# Side-chain replacements in a nanobody against a viral head decoration protein

The target is a viral head decoration protein, modelled with this sequence: MALYEKVTLDSNGLIGGPEIALLTKNVELTAAKEMKRGTLLTTTSGKVAATAKAGVADCILAEDTDSKAKVATVYISGRFNREKLIVAAGDTVDAHEEELRDKNIYLTKLK

The starting binder is this nanobody: EVQLVESGGGLVQPGGSLRLSCAASGFTLSEYSMSWVRQAPGKGLEWIGRIGFTGSTKYNPSLKSLVTISRDNSKNTLYLQMNSLRAEDTATYYCARNLLSSYNDDDDDFDYWGQGTTVTVSS

A model of the two together, with the target as the first chain:
């Protein structure tokens, strides 16, 4: 109940629309790290970390993590505003659009 | 527009304490990592420390015992508390907004800077 309410209230503009179901799961983090909601993530051996510039993104961080977090909630499906996604320094969101689409994660522009 | 305005600088005696403020406008301070940076006369920039968007802090190891970074989200204001000040702490102090990125372990990059506030430590 609380997770979908947080997504519906989306105060930071990450959610791009209701056309694709917002599906989440809880995942184990590779390492405790401060990350902001909207960070592109890569799953490796069942754990997730922020997507490296040459990496392949497969989910999106749903809630901020702090430096002690071991587990995070991620979106595995939905429609998201590309302007609110966070990538590695020197990377672009557009470079990850096709791989995200293969995972039922669709990007749109914030109006 | 994004603006950062530092205040609280001035003359202080050696061994004294001072709290600097950085008022942010045009963005929500707690959505970003924020840093303090200083420049002594005739010297290069020296990074003091950072407060992350979750409130976690990291400091320059050489300054860690002397400084504390905090913020008040209700006032959209960043603070730098400095204690046991010495003549070598005389500098212009800037607040800066860290560039949003998910991976940049070794470097802080900044997209906006304040105009700075000057601290002079002298007897």
């Amino acid at each position: 109940m609380a997770l979908y309410e947080k997504v519906t209230l989306d105060s930071n503009g990450l959610i791009g629309g209701p056309e694709i179901a917002l599906l989440t799961k809880n995942v184990e983090l590779t390492a405790a790290k401060e990350m902001k909601r909207g960070t592109l993530l890569t799953t490796t051996s069942g754990k997730v970390a922020a997507t490296a510039k040459a990496g392949v993104a497969d989910c999106i961080l749903a809630e901020d993590t702090d430096s002690k977090a071991k587990v995070a909630t991620v979106y595995i499906s939905g429609r998201f505003n590309r302007e609110k996604l966070i990538v590695a320094a020197g990377d672009t969101v557009d470079a990850h659009e096709e791989e995200l689409r293969d995972k039922n994660i669709y990007l749109t522009k914030l109006k | 527009e994004v603006q950062l305005v530092e205040s609280g600088g001035g003359l202080v005696q050696p061994g004294g304490s001072l709290r600097l403020s950085c008022a942010a406008s045009g963005f929500t301070l707690s959505e970003y990592s924020m840093s303090w940076v200083r420049q002594a006369p005739g010297k290069g920039l020296e990074w003091i420390g950072r407060i992350g968007f979750t409130g976690s802090t990291k400091y320059n190891p050489s300054l860690k015992s002397l400084v504390t970074i905090s913020r008040d989200n209700s006032k959209n204001t960043l603070y730098l508390q400095m204690n046991s000040l010495r003549a070598e702490d005389t500098a212009t102090y800037y607040c800066a907004r860290n560039l949003l990125s998910s991976y940049n372990d070794d470097d802080d990059d900044f997209d906006y800077w304040g105009q700075g506030t000057t601290v002079t430590v002298s007897s």

The starting design has no reliably placed position on the target, so its contacts cannot be assigned. All structures and binding effects described here come from computation, not experiment.

Residues are numbered sequentially along each chain, not by an antibody scheme. Each variant is made from the running best, initially the starting design, and compared with it.

## Phe53 to Ile

Replacing Phe53 with Ile in CDR2, the nanobody's second binding loop, gives a variant predicted to bind worse. A flat aromatic ring becomes a smaller, branched side chain, but neither design has a dependable pose to explain the loss.

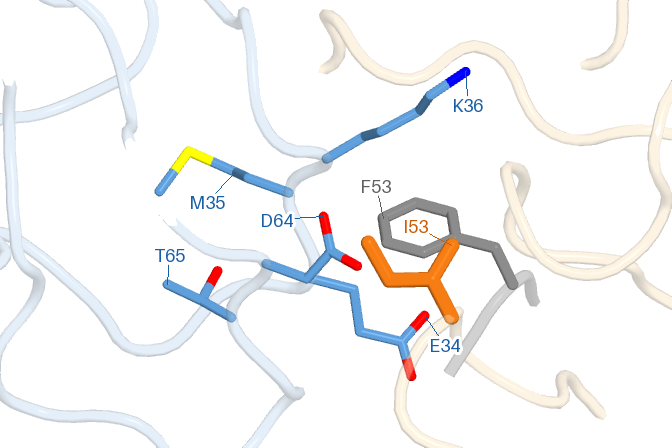
Phe53 to Ile near target Glu34, Met35, Lys36 and Asp64, with the old side chain gray, the new one orange and target residues blue. These views use one predicted model apiece and draw its polar contacts as dashes; only those that persist from model to model count as bonds in the text.

## Gly52 to Ser and Phe53 to His

Gly52 to Ser with Phe53 to His is also predicted to bind worse. Serine restricts the backbone and histidine makes the ring more polar. The placement stays uncertain, and neither replacement can be blamed alone.

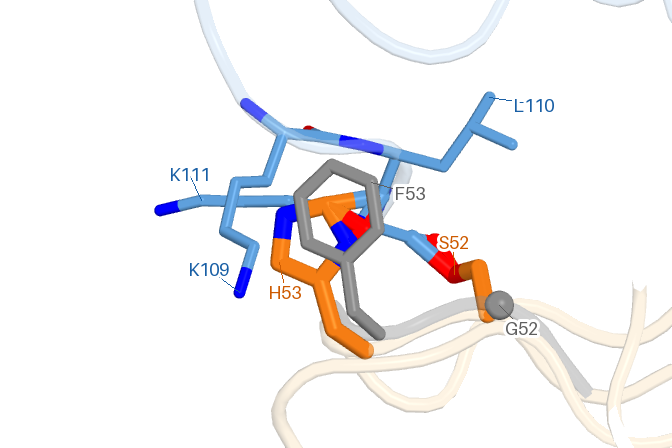
Gly52 to Ser and Phe53 to His near target Lys109, Leu110 and Lys111, with the old binder laid onto the new pose.

## Thr54 to Phe

With Thr54 changed to Phe, the nanobody is predicted to bind worse. A small polar CDR2 residue becomes large and hydrophobic, with no reliable contacts to interpret.

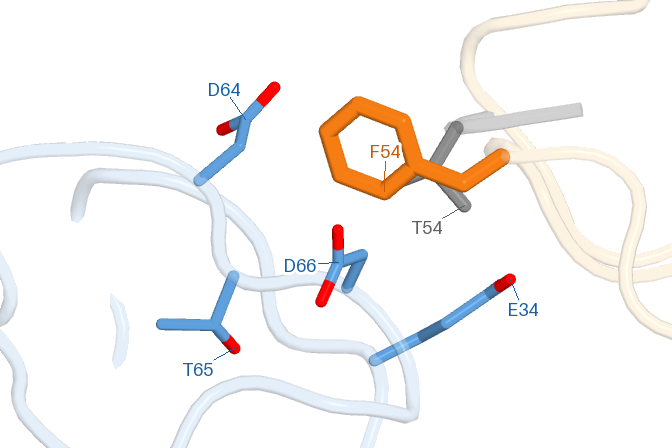
Thr54 to Phe near target Glu34, Asp64, Thr65 and Asp66.

## Phe53 to Arg

Phe53 to Arg makes predicted binding worse. A flexible, charged chain replaces the ring, and the pose remains unresolved.

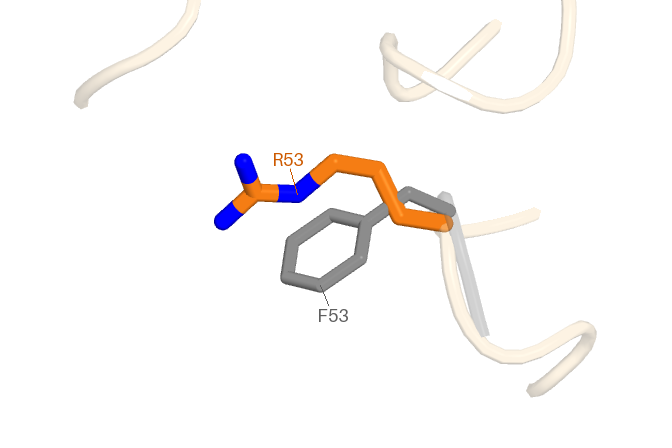
Phe53 to Arg, with the old binder laid onto the new pose and no target residue close enough to draw.

## Leu100 to Pro and Ser102 to Tyr

In CDR3, the combination of Leu100 to Pro and Ser102 to Tyr is predicted to bind worse. Proline constrains the loop and tyrosine adds bulk, but their effects cannot be separated and no trustworthy pose emerges. The starting design is still the running best.

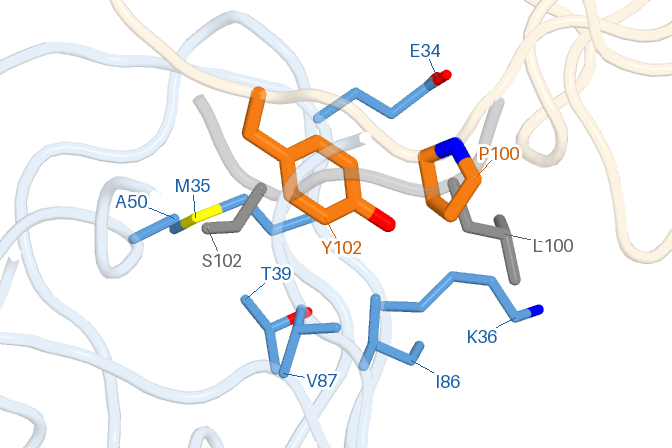
Leu100 to Pro and Ser102 to Tyr near target Lys36, Thr39, Ala50 and Ile86, with the old binder laid onto the new pose.

## Ser101 to Gly

The Ser101 to Gly variant is predicted to bind better and becomes the running best. A credible pose now appears, with CDR3's Gly101 just grazing the target loop of Ile86, Val87, Ala88 and Ala89. Such light contact suggests an indirect benefit: losing the side chain may make room, or let the backbone bend in a way serine resists.

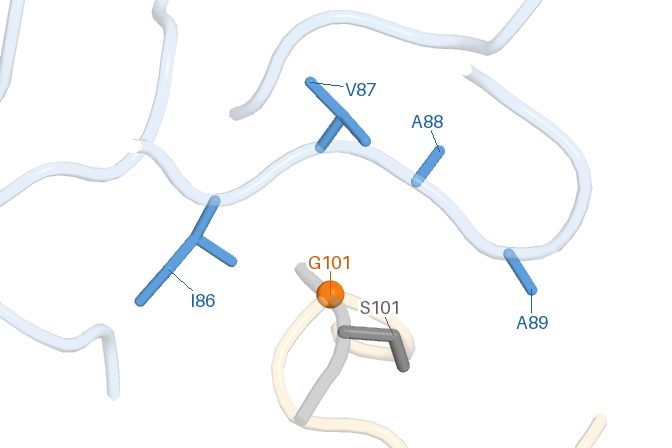
Ser101 to Gly beside target Ile86, Val87, Ala88 and Ala89.

## Phe53 to Trp

Phe53 to Trp gives a design predicted to bind far worse. In the running best, Phe53 rests against target Glu34, Met35, Lys36 and Asp64, and its backbone hydrogen-bonds to Glu34. With tryptophan the pose becomes uncertain, perhaps because the double ring does not fit this patch.

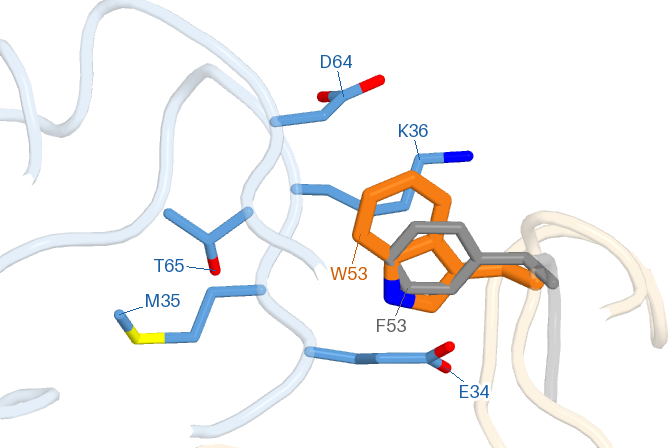
Phe53 to Trp near target Glu34, Met35, Lys36 and Asp64.

## Phe53 to Leu

Predicted binding is also far worse for Phe53 to Leu, and the defined pose is lost. Leucine is hydrophobic but lacks a flat face to lay against the target's Glu34–Lys36 stretch. Since larger, smaller and more polar residues all fare worse, the site probably favors phenylalanine's particular shape.

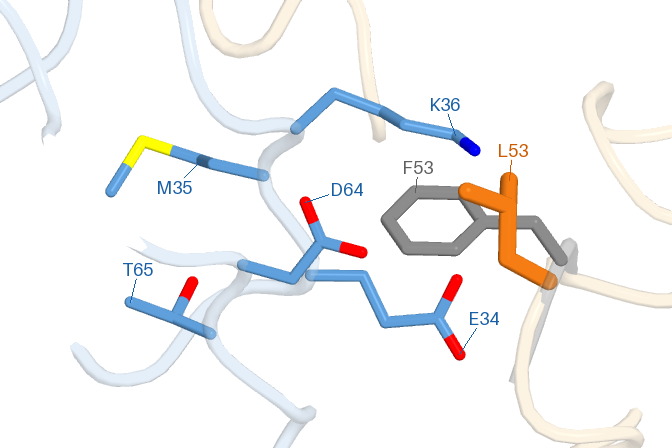
Phe53 to Leu near target Glu34, Met35, Lys36 and Asp64, with the variant laid onto the earlier design's pose.

## Gly101 to Trp

With Gly101 changed to Trp, the nanobody is predicted to bind far worse. Glycine skims the target's Ile86–Ala89 loop, whereas this variant cannot be placed reliably. That is consistent with a need for clearance or backbone freedom.

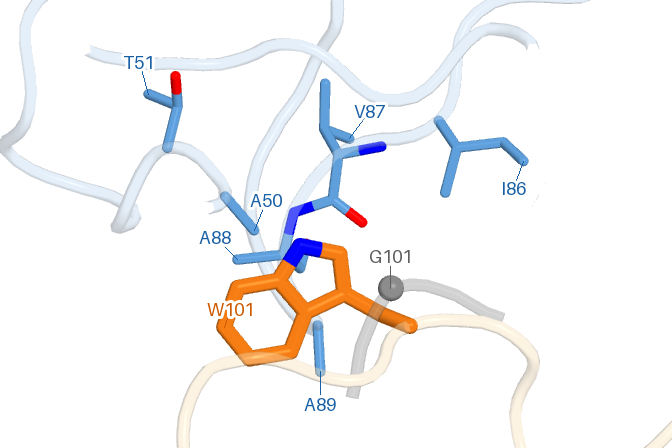
Gly101 to Trp near target Ala50, Thr51 and Ile86 through Ala89.

## Thr54 to Lys

The Thr54 to Lys variant is predicted to bind better and is carried forward. Threonine's side-chain hydrogen bond to target Glu34 disappears, but lysine keeps the backbone bond and the packing against Glu34 and Asp66, and also reaches Asp64. A positive charge plausibly suits this acidic patch.

Nearby, the backbones of binder Gly55 and Ser56 gain hydrogen bonds to Glu34, and binder Leu100 meets target Lys36. Giving up one hydrogen bond may be worthwhile when the surrounding loop fits more closely.

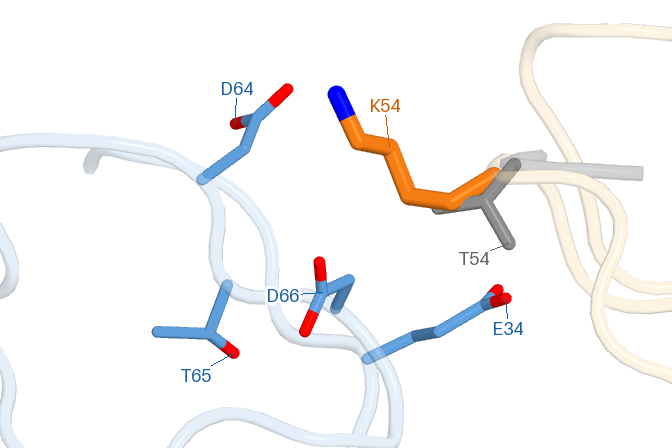
Thr54 to Lys near target Glu34, Asp64, Thr65 and Asp66.

## Tyr103 to Phe

Tyr103 to Phe leaves predicted binding about the same, so tyrosine stays. This CDR3 residue lies against target Glu34, Met35, Thr39 and Ala50, and hydrogen-bonds to Thr39 and the Lys36 backbone. Phenylalanine loses those bonds, packs against Thr39, Ala50 and Ala88, and retains a backbone bond to target Lys33. Binder Gly101 gains a backbone-to-backbone bond with target Ala89, which may offset the missing hydroxyl.

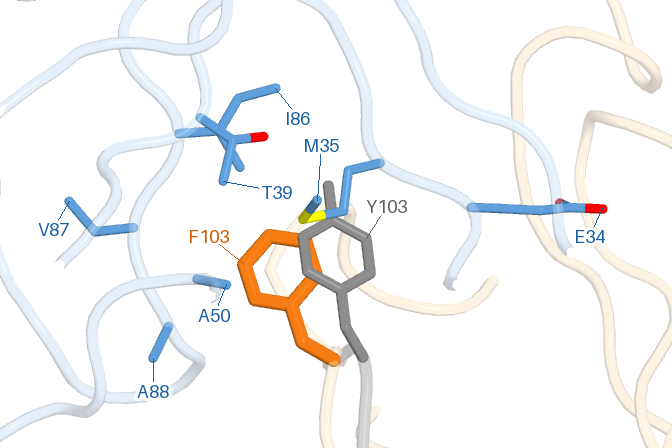
Tyr103 to Phe near target Met35, Thr39, Ala50 and Ala88.

## Asn104 to Asp

After Asn104 to Asp, the design is predicted to bind better and becomes the running best. Either CDR3 residue only brushes target Lys33, so local contacts explain little. The gain may reflect attraction to that lysine, or a salt bridge that appears elsewhere, between binder Lys54 and target Asp64.

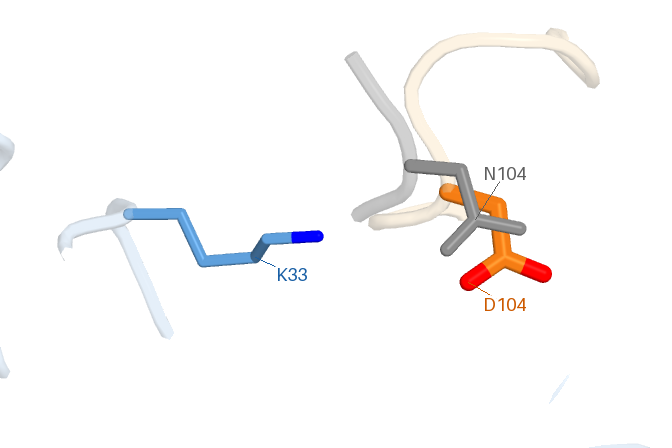
Asn104 to Asp beside target Lys33.

## Gly101 to Arg

Gly101 to Arg makes predicted binding far worse. The light contact with target Ile86, Val87 and Ala88 gives way to an uncertain pose. Serine, tryptophan and arginine differ widely, yet all trail glycine, suggesting that having a side chain is itself the difficulty.

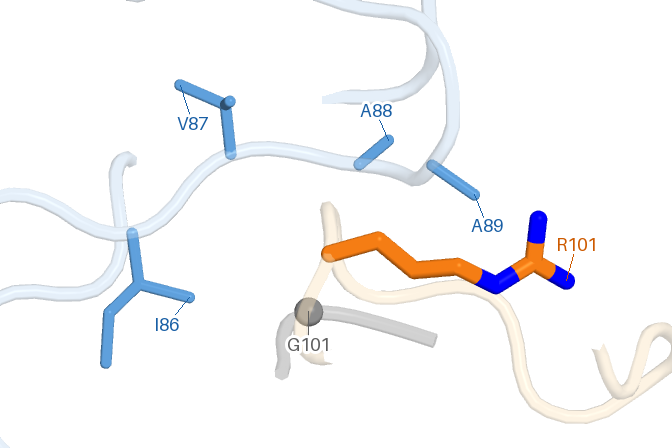
Gly101 to Arg near target Ile86 through Ala89, with the variant laid onto the earlier design's pose.

## Leu100 to Tyr

The Leu100 to Tyr variant is predicted to bind worse and is set aside. Tyrosine keeps leucine's contact with target Lys36 and adds Ile86, but the salt bridge from binder Lys54 to target Asp64 is lost. In this sequence, that loss may outweigh the added packing.

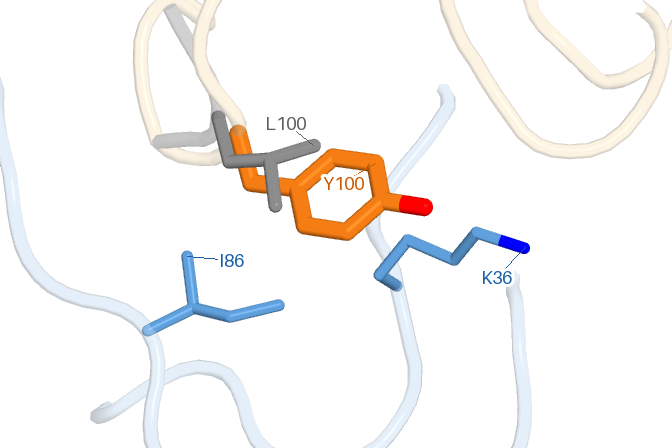
Leu100 to Tyr beside target Lys36 and Ile86.

## Leu99 to Arg

Leu99 to Arg yields a new running best, predicted to bind better. Both side chains pack against target Ala89, but arginine also hydrogen-bonds to the backbone of Val87. Its hydrocarbon stem probably stands in for leucine while its polar tip reaches an available carbonyl.

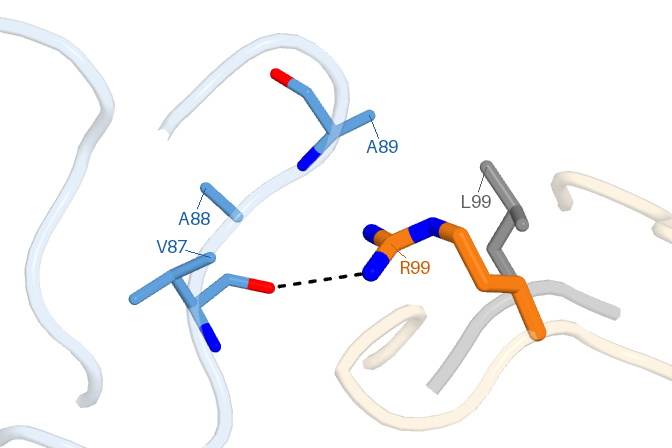
Leu99 to Arg beside target Val87, Ala88 and Ala89.

## Leu100 to Tyr and Asp108 to His

Together, Leu100 to Tyr and Asp108 to His give a variant predicted to bind better, and both are kept. Leu100 by now touches target Lys36 and Ile86, as does the tyrosine. Position 108, further along CDR3, makes no lasting target contact as either residue.

The clearer shift is at binder Tyr103, which gains packing against target Lys33 and Val87 and a hydrogen bond to the Thr51 backbone, while losing its Glu34 contact and its bond to the Lys36 backbone. Binder Lys54 also stops packing against target Asp64.

Why does Tyr100 fare differently here? Removing a charge from a run of aspartates might reshape CDR3, or Arg99 might provide a better setting. His108 is never tried alone, so the credit cannot be assigned.

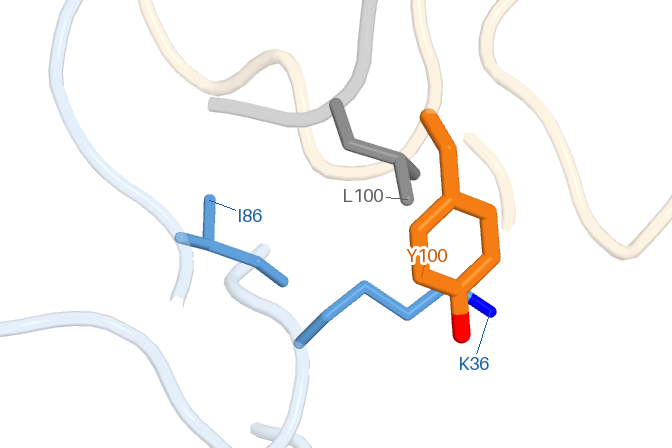
Leu100 to Tyr, from the paired replacement, beside target Lys36 and Ile86.

## The resulting design

The overall best carries Thr54 to Lys, Leu99 to Arg, Leu100 to Tyr, Ser101 to Gly, Asn104 to Asp and Asp108 to His. It is predicted to bind far better than the start, although confidence in its modelled interface is only moderate.

Its sequence is: EVQLVESGGGLVQPGGSLRLSCAASGFTLSEYSMSWVRQAPGKGLEWIGRIGFKGSTKYNPSLKSLVTISRDNSKNTLYLQMNSLRAEDTATYYCARNRYGSYDDDDHDFDYWGQGTTVTVSS

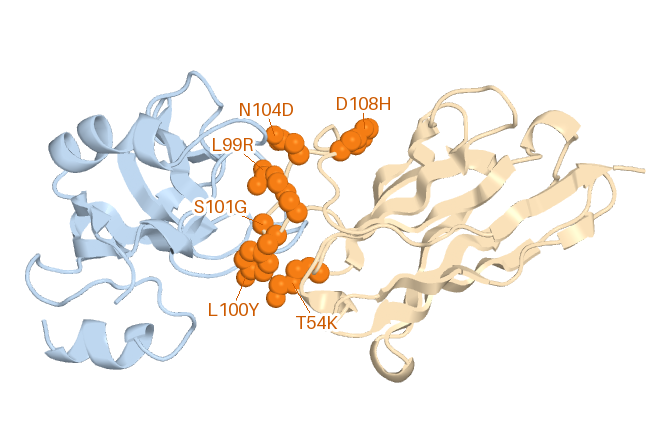
The whole final complex, with the target pale blue, the binder pale orange and side chains that differ from the start as orange spheres.

## What this target wants from a binder

In CDR2, the predictions favor a loop that holds target Glu34 through backbone hydrogen bonds from positions 53 to 56, helped by the Ser56 hydroxyl. They favor phenylalanine at 53, against target Met35 and Lys36, and lysine at 54 beside the acidic patch, although its salt bridge does not persist. In CDR1, Glu31 adds a backbone bond to target Lys36.

In CDR3, they favor arginine at 99 to reach the target's Val87 backbone, glycine at 101, and aspartate at 104, which ends in a salt bridge with target Lys33. An aromatic ring at 103 covers target Thr39 and Ala50, its hydroxyl appearing dispensable where tested. Position 100 packs against target Lys36 and Ile86, with the choice of leucine or tyrosine apparently depending on the rest of the loop.

The predictions argue against replacing Phe53, adding a side chain at 101 or putting a hydrophobic ring at 54.